A single tryptophan, set in a β-strand, marks the site addressed here on the gammaproteobacterial UPF0250 protein KDI19_15805. The site also takes in a helix and two loop segments. The binder is an antibody Fv, and every structure and outcome below is a model's prediction, plausible but untested by experiment.

Target: MTTTPRIEFPCDYPVKVIAEAEEGLLHEVVSIAQRHDPTLVMTRVTERMSRNGAYNAITIQLWATGEGQLQRLFEELKECQAVRMVL

Starting design: VH: QVQLVQSGSELKKPGASVKVSCKASGYPFTDYGINWVRQAPGQGLEWMGWILAYTGGATYAQGFTGRFVFSLDTSVSTAYLQISSLKAEDTAVYYCARLYFRSGGGGSDVPVMDVWGQGTTVTVSS VL: DIQMTQSPSTLSASVGDRVTITCRASQSIRSYLAWYQQKPGKAPKLLIYKASNLESGVPSRFSGSGSGTEFTLTISSLQPDDFATYYCQQTFTILWTFGQGTKLEIK

Predicted structure:
């Protein structure tokens, strides 16, 4: 049974970015995320490389202030050429 | 040991500029941010904003969007506050403080200013 | 901006007293409130985060409570080292604000 839980903003929201591994990817992703969450420090960011090294998974603990903020962030992240998925 | 050490007192005339430094040690500087806080003589604390060390992105409080500029030199783990066109009302102690996140136990992490510099007194008089 | 109003502005108390300082927010900040202590000529020191969590190294006589718009800092048995100015600060929005401070003086 699925319910649609009401998200109370602001909250921590784990944004996951799956991208092709390339130099400068982390800095680009974090720069985008910091424009939407100016409190984002690197201790709230983790990287995990895929088993074969072809992809990076970047998890950002975002300070989420609203659905509109999340929408704009997801749209901007998906515009990055290396980014394959944003969850 | 986490430490923030600020530059020494400054005596300036109106119209001059000042640049206060805040040198960090004992932690990975680019992982965190630096807040700036003002305290005029006999007054309370006033948050001026912060700068995030990884990207150099700055956020300024209302009233600090003009003559106040935050910057960094990550090669020496140092944050700077520059104040231009100094006015007498800029006379204050200026603190830097590390932006850090505490876990609230089962809830969202919260930002705090956990380590502070010793303060830099800037005096502006004619 | 969220306005933070502390009361009282000045409080006189004796060693051993139970002391309570109040902080009121102009709108709900849930539990996103911190308390700082500042002694004359010194930098502020973090005491309490997220309304009620005691920072490491802070004596257990300090406690914080409240949520929404009303918050308290309590010192259960005042010690000589506790005479200082206390500030609350909201961290609910990206534009942080301090209360105006409460000066705790020896009676």

Numbering runs sequentially along each chain. Binder residues are marked HC (heavy chain) or LC (light chain), and unmarked residues belong to the target.

## Mutant 1

HC Y32H/Y54I with LC R30L is predicted to fall far short of the starting design. Originally, HC Tyr32 (CDR-H1) rests on Thr43, HC Tyr54 (CDR-H2) covers His27, Val30 and Met42, and LC Arg30 (CDR-L1) hydrogen-bonds to the Pro10 backbone. The edits shrink two aromatic side chains and remove a donor. With no reliable pose, their effects cannot be separated.

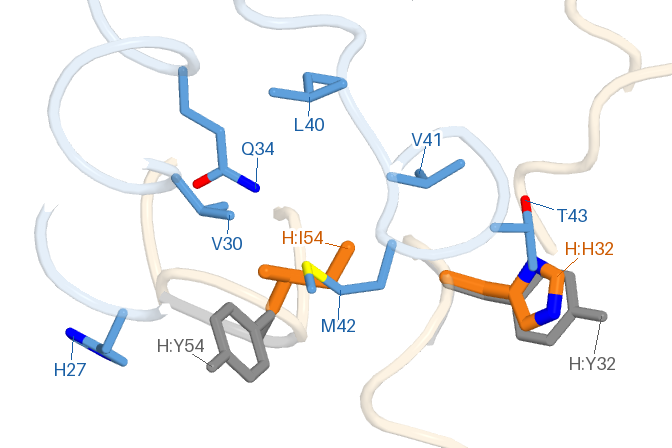
HC Y54I/Y32H laid onto the earlier pose near His27, Val30, Met42 and Thr43, with old side chains gray, new ones orange and target residues blue. Only one of the repeated predictions is pictured each time, with dashes for its possible hydrogen bonds; the text follows the consensus of the predictions, so the two can differ.

## Mutant 2

For HC Y32R/T59I/S108T, the prediction is a large loss of affinity. HC Tyr32 had packed against Thr43, HC Thr59 (CDR-H2) had grazed Pro38, and HC Ser108 (CDR-H3) had bonded to the Asp12 backbone. Threonine keeps the hydroxyl but adds a branch. The model finds no dependable placement, leaving the cause open.

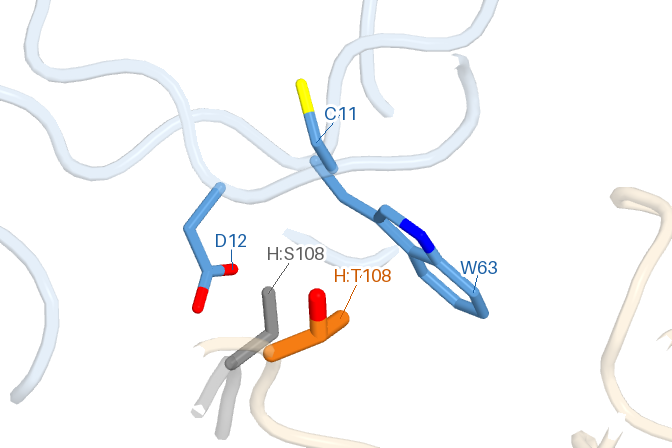
HC S108T beside Cys11, Asp12 and Trp63.

## Mutant 3

The binder with HC F101R is expected to roughly match the starting design, which is kept. In CDR-H3, HC Phe101 lies across Thr39, Val41 and Arg44. Arginine preserves the latter two contacts but brings its positive charge near Arg44. Nearby, HC Ser108 gains a hydrogen bond to Asp12, while HC Asp109 loses both its backbone bond and its like-charge approach to that residue. These shifts may cancel.

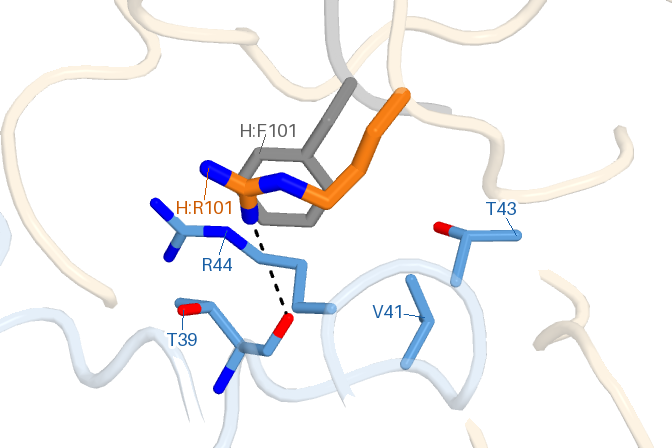
HC F101R among Thr39, Val41 and Arg44.

## Mutant 4

Following LC R30D, predicted binding is sharply reduced, and no trustworthy pose remains. LC Arg30 had donated a hydrogen bond to the Pro10 backbone. Aspartate is shorter, lacks a side-chain donor and brings negative charge toward Glu8, all plausible reasons for a poor fit to this loop.

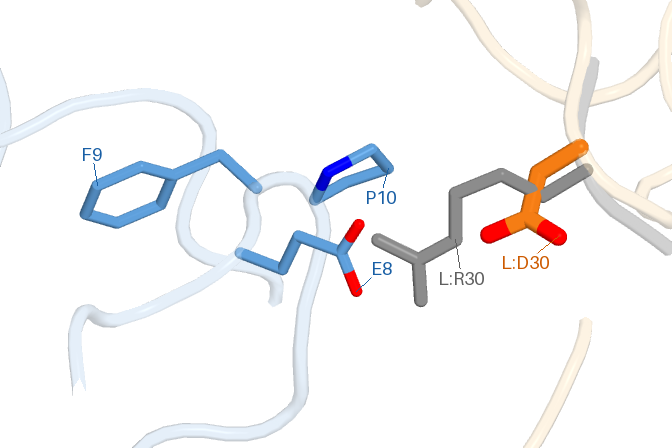
LC R30D next to Glu8, Phe9 and Pro10.

## Mutant 5

HC S108N produces tighter modelled binding and becomes the best design so far. The serine touched Asp12 and bonded to its backbone. Asparagine does the same, while also bonding to the Pro10 backbone and packing on Cys11. LC Tyr32 (CDR-L1) gains packing and a backbone hydrogen bond at Pro10 too. The longer amide probably suits the exposed peptide groups of this loop.

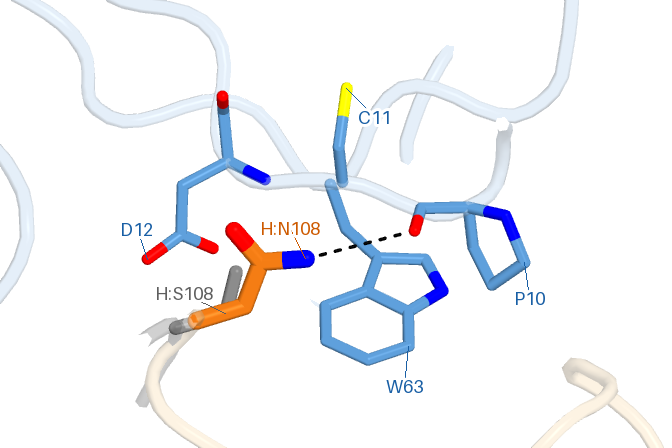
HC S108N alongside Pro10, Cys11 and Asp12.

## Mutant 6

HC F101R, now on the HC Asn108 background, is predicted to underperform the best design so far. The arginine exchanges packing on Thr39 for a hydrogen bond and again sits close to Arg44. HC Asn108 loses its Cys11 contact and its Asp12 backbone bond, and HC Tyr100 leaves Thr43. Disturbing the asparagine may explain why a previously neutral edit now has a cost.

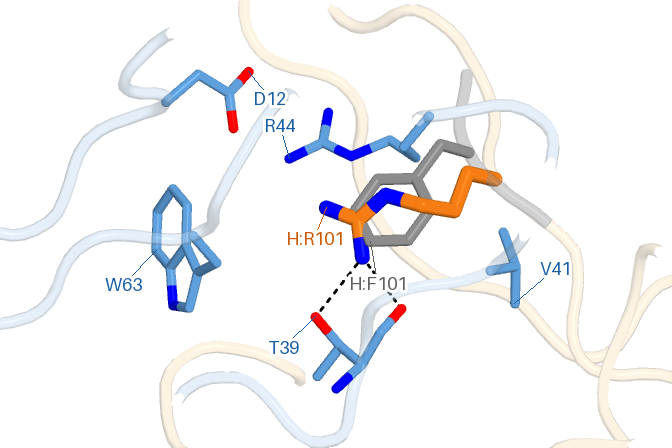
HC F101R with Asp12, Thr39, Val41 and Arg44.

## Mutant 7

For HC D31N/Y54F with LC L95R, the computed outcome is a steep loss of affinity. HC Asp31 (CDR-H1) had paired backbone to backbone with Met42 and Thr43, and HC Tyr54 had covered His27, Val30 and Met42. Both edits are conservative, whereas the third adds charge at a CDR-L3 position with no steady target contact. No credible pose emerges to show which matters.

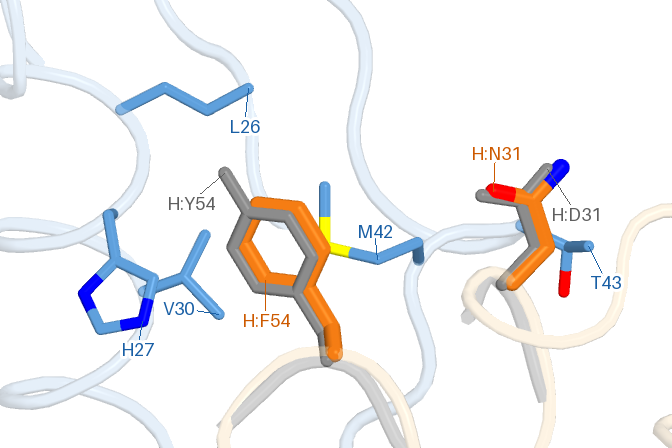
HC Y54F/D31N near His27, Val30, Met42 and Thr43.

## Mutant 8

The binder with HC D31N/Y100K/F101M is expected to trail the best design so far by a wide margin, and its placement is uncertain. Besides altering the residue paired with Met42, it removes the CDR-H3 rings that lay on Thr43 and across Thr39, Val41 and Arg44. Flexible replacements might support the loop less well, though no edit is isolated.

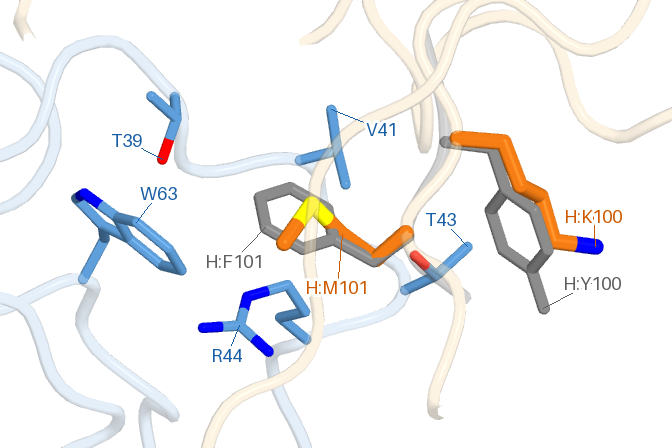
HC F101M/Y100K laid onto the earlier pose by Thr39, Val41, Thr43 and Arg44.

## Mutant 9

Following HC W50N/T55V, both in CDR-H2, modelled binding is reduced. Asparagine retains the bond from HC Trp50 to the Pro38 backbone but gives up its packing on Pro38 and Thr39. Valine extends the reach of HC Thr55 from Ser31 and Gln34 to His27 and Val30, yet cannot hydrogen-bond to Gln34. Neighbours gain contacts with Pro38, Thr39 and Leu40, apparently too little to compensate.

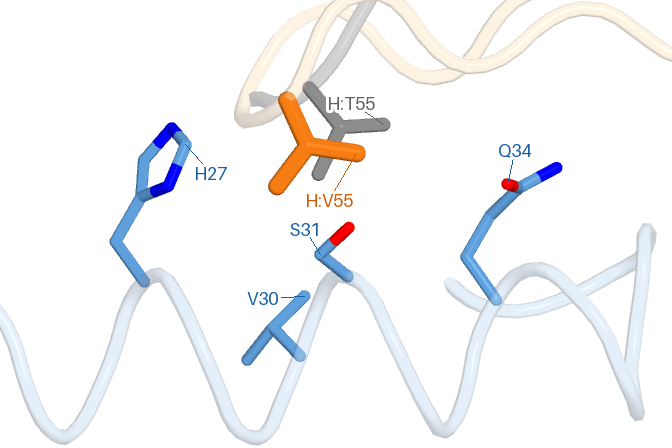
HC T55V facing His27, Val30, Ser31 and Gln34.

## Mutant 10

HC T55P/T59I yields weaker predicted binding. The antibody adopts a different pose, with HC Pro55 on Lys16 and the target's own Thr59, and HC Ile59 on Tyr13 instead of near Pro38. Proline cannot supply the hydrogen bond to Gln34 and restricts the backbone, which may help dislodge CDR-H2 from the helix.

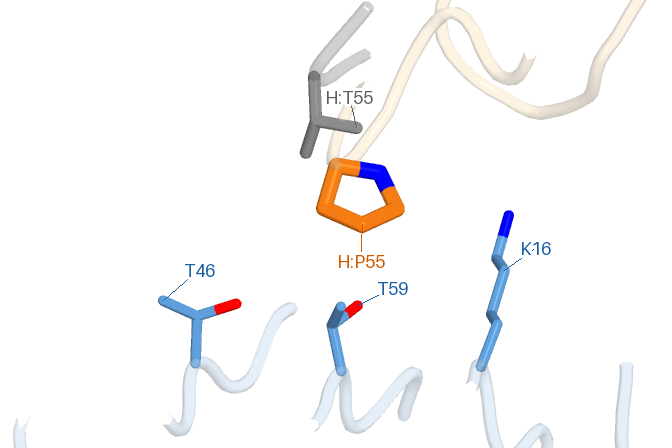
HC T55P near target Lys16, Thr46 and Thr59, with the old binder laid onto the new pose.

## Mutant 11

HC T55G/D109T with LC R30S is computed to rank far below the best design so far. The edits remove the side chains behind the Gln34 hydrogen bond, the salt bridge from HC Asp109 (CDR-H3) to Arg44, and the hold of LC Arg30 on Glu8, Phe9 and Pro10. Losing separate polar anchors together could explain why no pose is convincing.

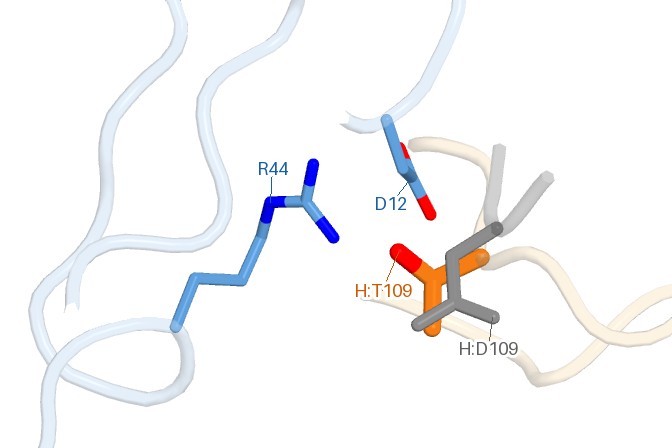
HC D109T laid onto the earlier pose beside Asp12 and Arg44.

## Mutant 12

For HC L99F/F101R/D109S, all in CDR-H3, the prediction is a gain of affinity, making this the best design so far. HC Phe99 covers Thr39 as well as the Val41 that leucine touched. HC Arg101 leaves Val41 and packs on Thr39, Arg44 and Trp63, despite the like charge of Arg44. HC Ser109 gives up the salt bridge but hydrogen-bonds to both Asp12 and Arg44, without aspartate's repulsion from Asp12.

Elsewhere, HC Asn108 shifts its packing from Asp12 to Trp63 and the HC Tyr54 backbone bonds to His27, while HC Tyr100 leaves Thr43 and LC Tyr32 loses its Pro10 bond. Since the arginine alone did not help, the benefit presumably comes from its companions or from the combination.

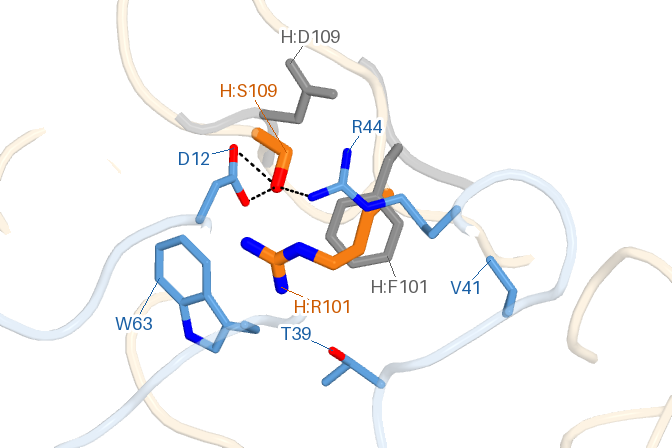
HC F101R/D109S among Asp12, Thr39, Arg44 and Trp63.

## Mutant 13

The binder with HC R101Y is expected to bind far more weakly than the best design so far, and it cannot be placed with assurance. HC Arg101 had lain against Thr39, Arg44 and Trp63. Phenylalanine served here earlier, so rings are not excluded in general. The remodelled loop may leave too little room for tyrosine, or may need arginine's flexibility.

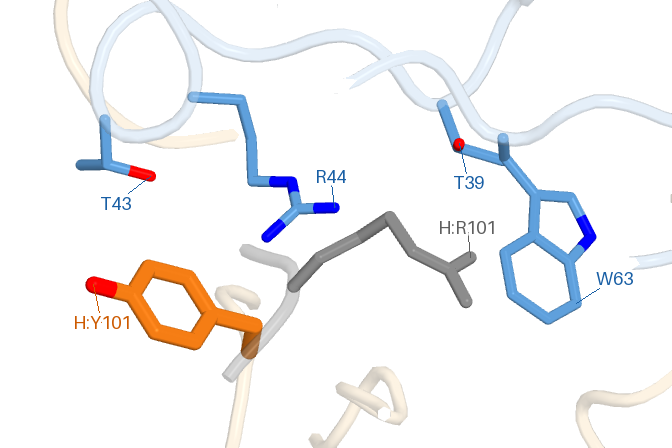
HC R101Y laid onto the earlier pose near Thr39, Arg44 and Trp63.

## Mutant 14

Following HC D31N/N108G with LC I94T, predicted binding is reduced. HC Asn31 keeps the backbone pairing and packing with Met42, and LC Thr94 (CDR-L3) still touches Pro38. HC Gly108, however, forfeits the contacts with Cys11 and Trp63 and the Asp12 backbone bond, and LC Arg30 loses a salt bridge to Glu8. The glycine is the likeliest cause, although it is not tested alone.

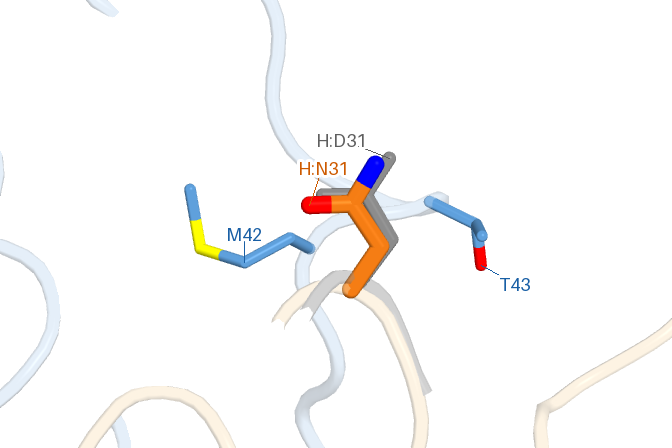
HC D31N beside Met42 and Thr43.

## Mutant 15

HC W50L/T55Y/S109W gives much weaker modelled binding, with no settled pose. Leucine cannot make the hydrogen bond from HC Trp50 to Pro38. Large rings also replace the small hydroxyl side chains that bonded to Gln34 and to Asp12 and Arg44, so crowding is a reasonable suspicion.

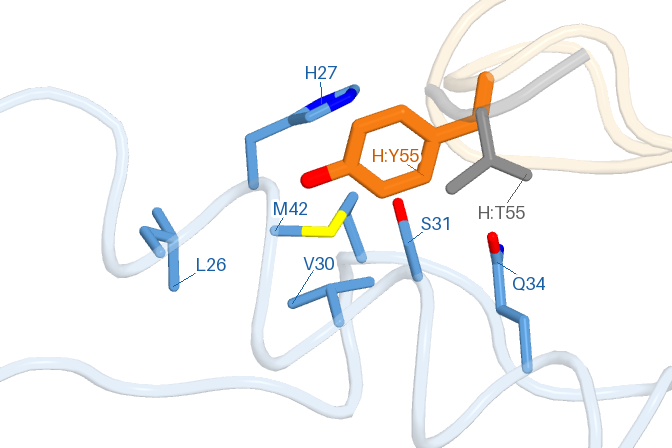
HC T55Y near His27, Val30, Ser31 and Gln34.

## Mutant 16

HC F99L/R101F/N108G is predicted to fall well below the best design so far. It restores two starting residues in the region facing Thr39, Val41 and Arg44, keeps HC Ser109, and removes the amide that engaged Cys11, Asp12 and Trp63. The pose is unresolved, but the result fits the idea that these CDR-H3 positions depend on one another.

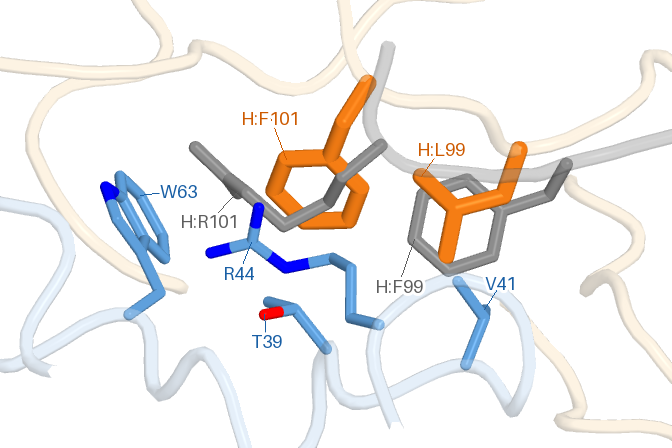
HC R101F/F99L by Thr39, Val41, Arg44 and Trp63.

## Mutant 17

For HC G57M/Y100T, the computed outcome is a gain of affinity, and the mutant becomes the best design so far. HC Gly57 (CDR-H2) had no steady contact, whereas methionine packs on Gln34 and Pro38. HC Thr100, like the tyrosine before it, only brushes Val41 and Thr43. The new nonpolar contact is the more evident explanation, though an effect of the threonine on loop shape remains possible.

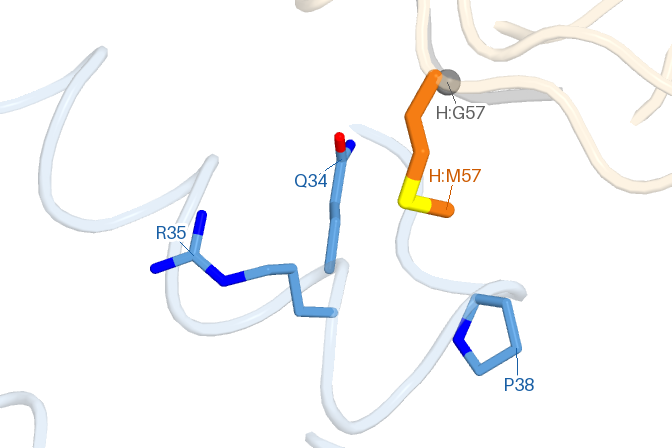
HC G57M near Gln34, Arg35 and Pro38.

## Mutant 18

The binder with HC L52R and LC Y32R/I94V is expected to underperform the best design so far severely. HC Leu52 (CDR-H2) had packed on Gln34, LC Tyr32 on Trp63 and LC Ile94 on Pro38. Putting charge into two packing positions and shortening the third may undermine these contacts, but the model offers no firm pose to confirm it.

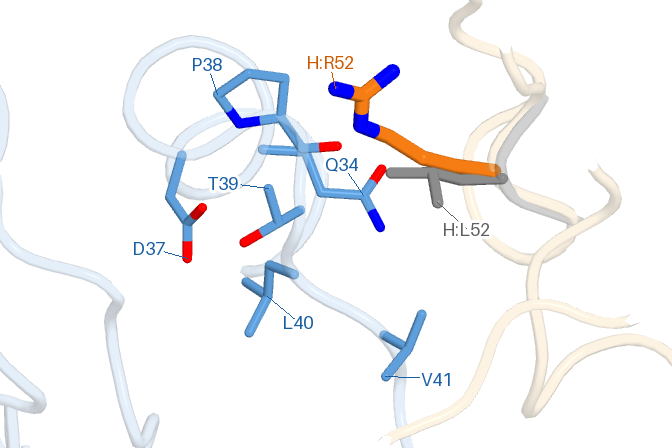
HC L52R laid onto the earlier pose near Gln34, Asp37, Pro38 and Leu40.

## The resulting design

The best design overall is mutant 17, carrying HC G57M/L99F/Y100T/F101R/S108N/D109S with an unchanged light chain. It is predicted to bind far better than the starting design, through a confidently modelled interface.

Final sequence: VH: QVQLVQSGSELKKPGASVKVSCKASGYPFTDYGINWVRQAPGQGLEWMGWILAYTGMATYAQGFTGRFVFSLDTSVSTAYLQISSLKAEDTAVYYCARFTRRSGGGGNSVPVMDVWGQGTTVTVSS VL: DIQMTQSPSTLSASVGDRVTITCRASQSIRSYLAWYQQKPGKAPKLLIYKASNLESGVPSRFSGSGSGTEFTLTISSLQPDDFATYYCQQTFTILWTFGQGTKLEIK

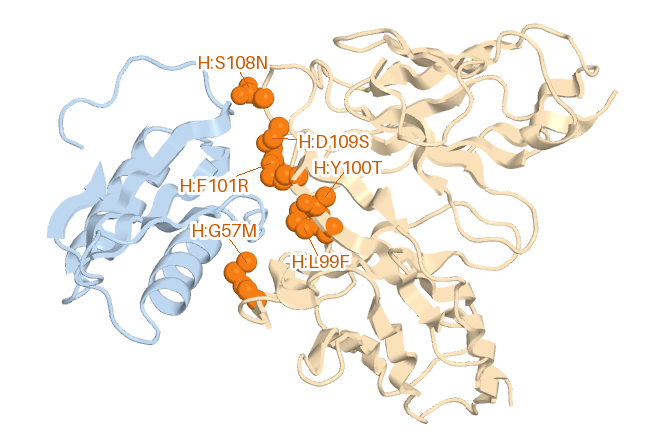
The whole final complex, with the target pale blue, the binder pale orange and side chains that differ from the start as orange spheres.

## What the target wants

Along the loop from Pro10 to Asp12, the predictions favor hydrogen-bond donors that reach the backbone: arginine at LC 30 and asparagine at HC 108. Single edits support both choices. LC Phe92 adds packing on Pro10.

Around Thr39, Val41, Arg44 and Trp63, they favor a CDR-H3 combination of aromatic HC Phe99, long and flexible HC Arg101, and small, neutral HC Ser109, which bridges Asp12 and Arg44. LC Tyr32 also lies against Trp63.

On the helix and the loop after it, the favored design relies largely on packing. HC Tyr54 covers Leu26, His27, Val30 and Met42. HC Leu52 and HC Met57 meet Gln34, while HC Met57, HC Trp50 and LC Ile94 surround Pro38. Hydrogen bonds from HC Thr55 to Gln34, HC Trp50 to Pro38 and the HC Asp31 backbone to Met42 complete this region.

The predictions argue against aspartate at LC 30, tyrosine at HC 101 in the remodelled loop, and introducing HC Arg101 on its own. More tentatively, since the evidence comes from combined edits, they discourage glycine at HC 108, bulky rings at HC 55 or HC 109, charge at HC 52 or LC 32, and giving up HC Trp50 or the hydroxyl of HC Thr55.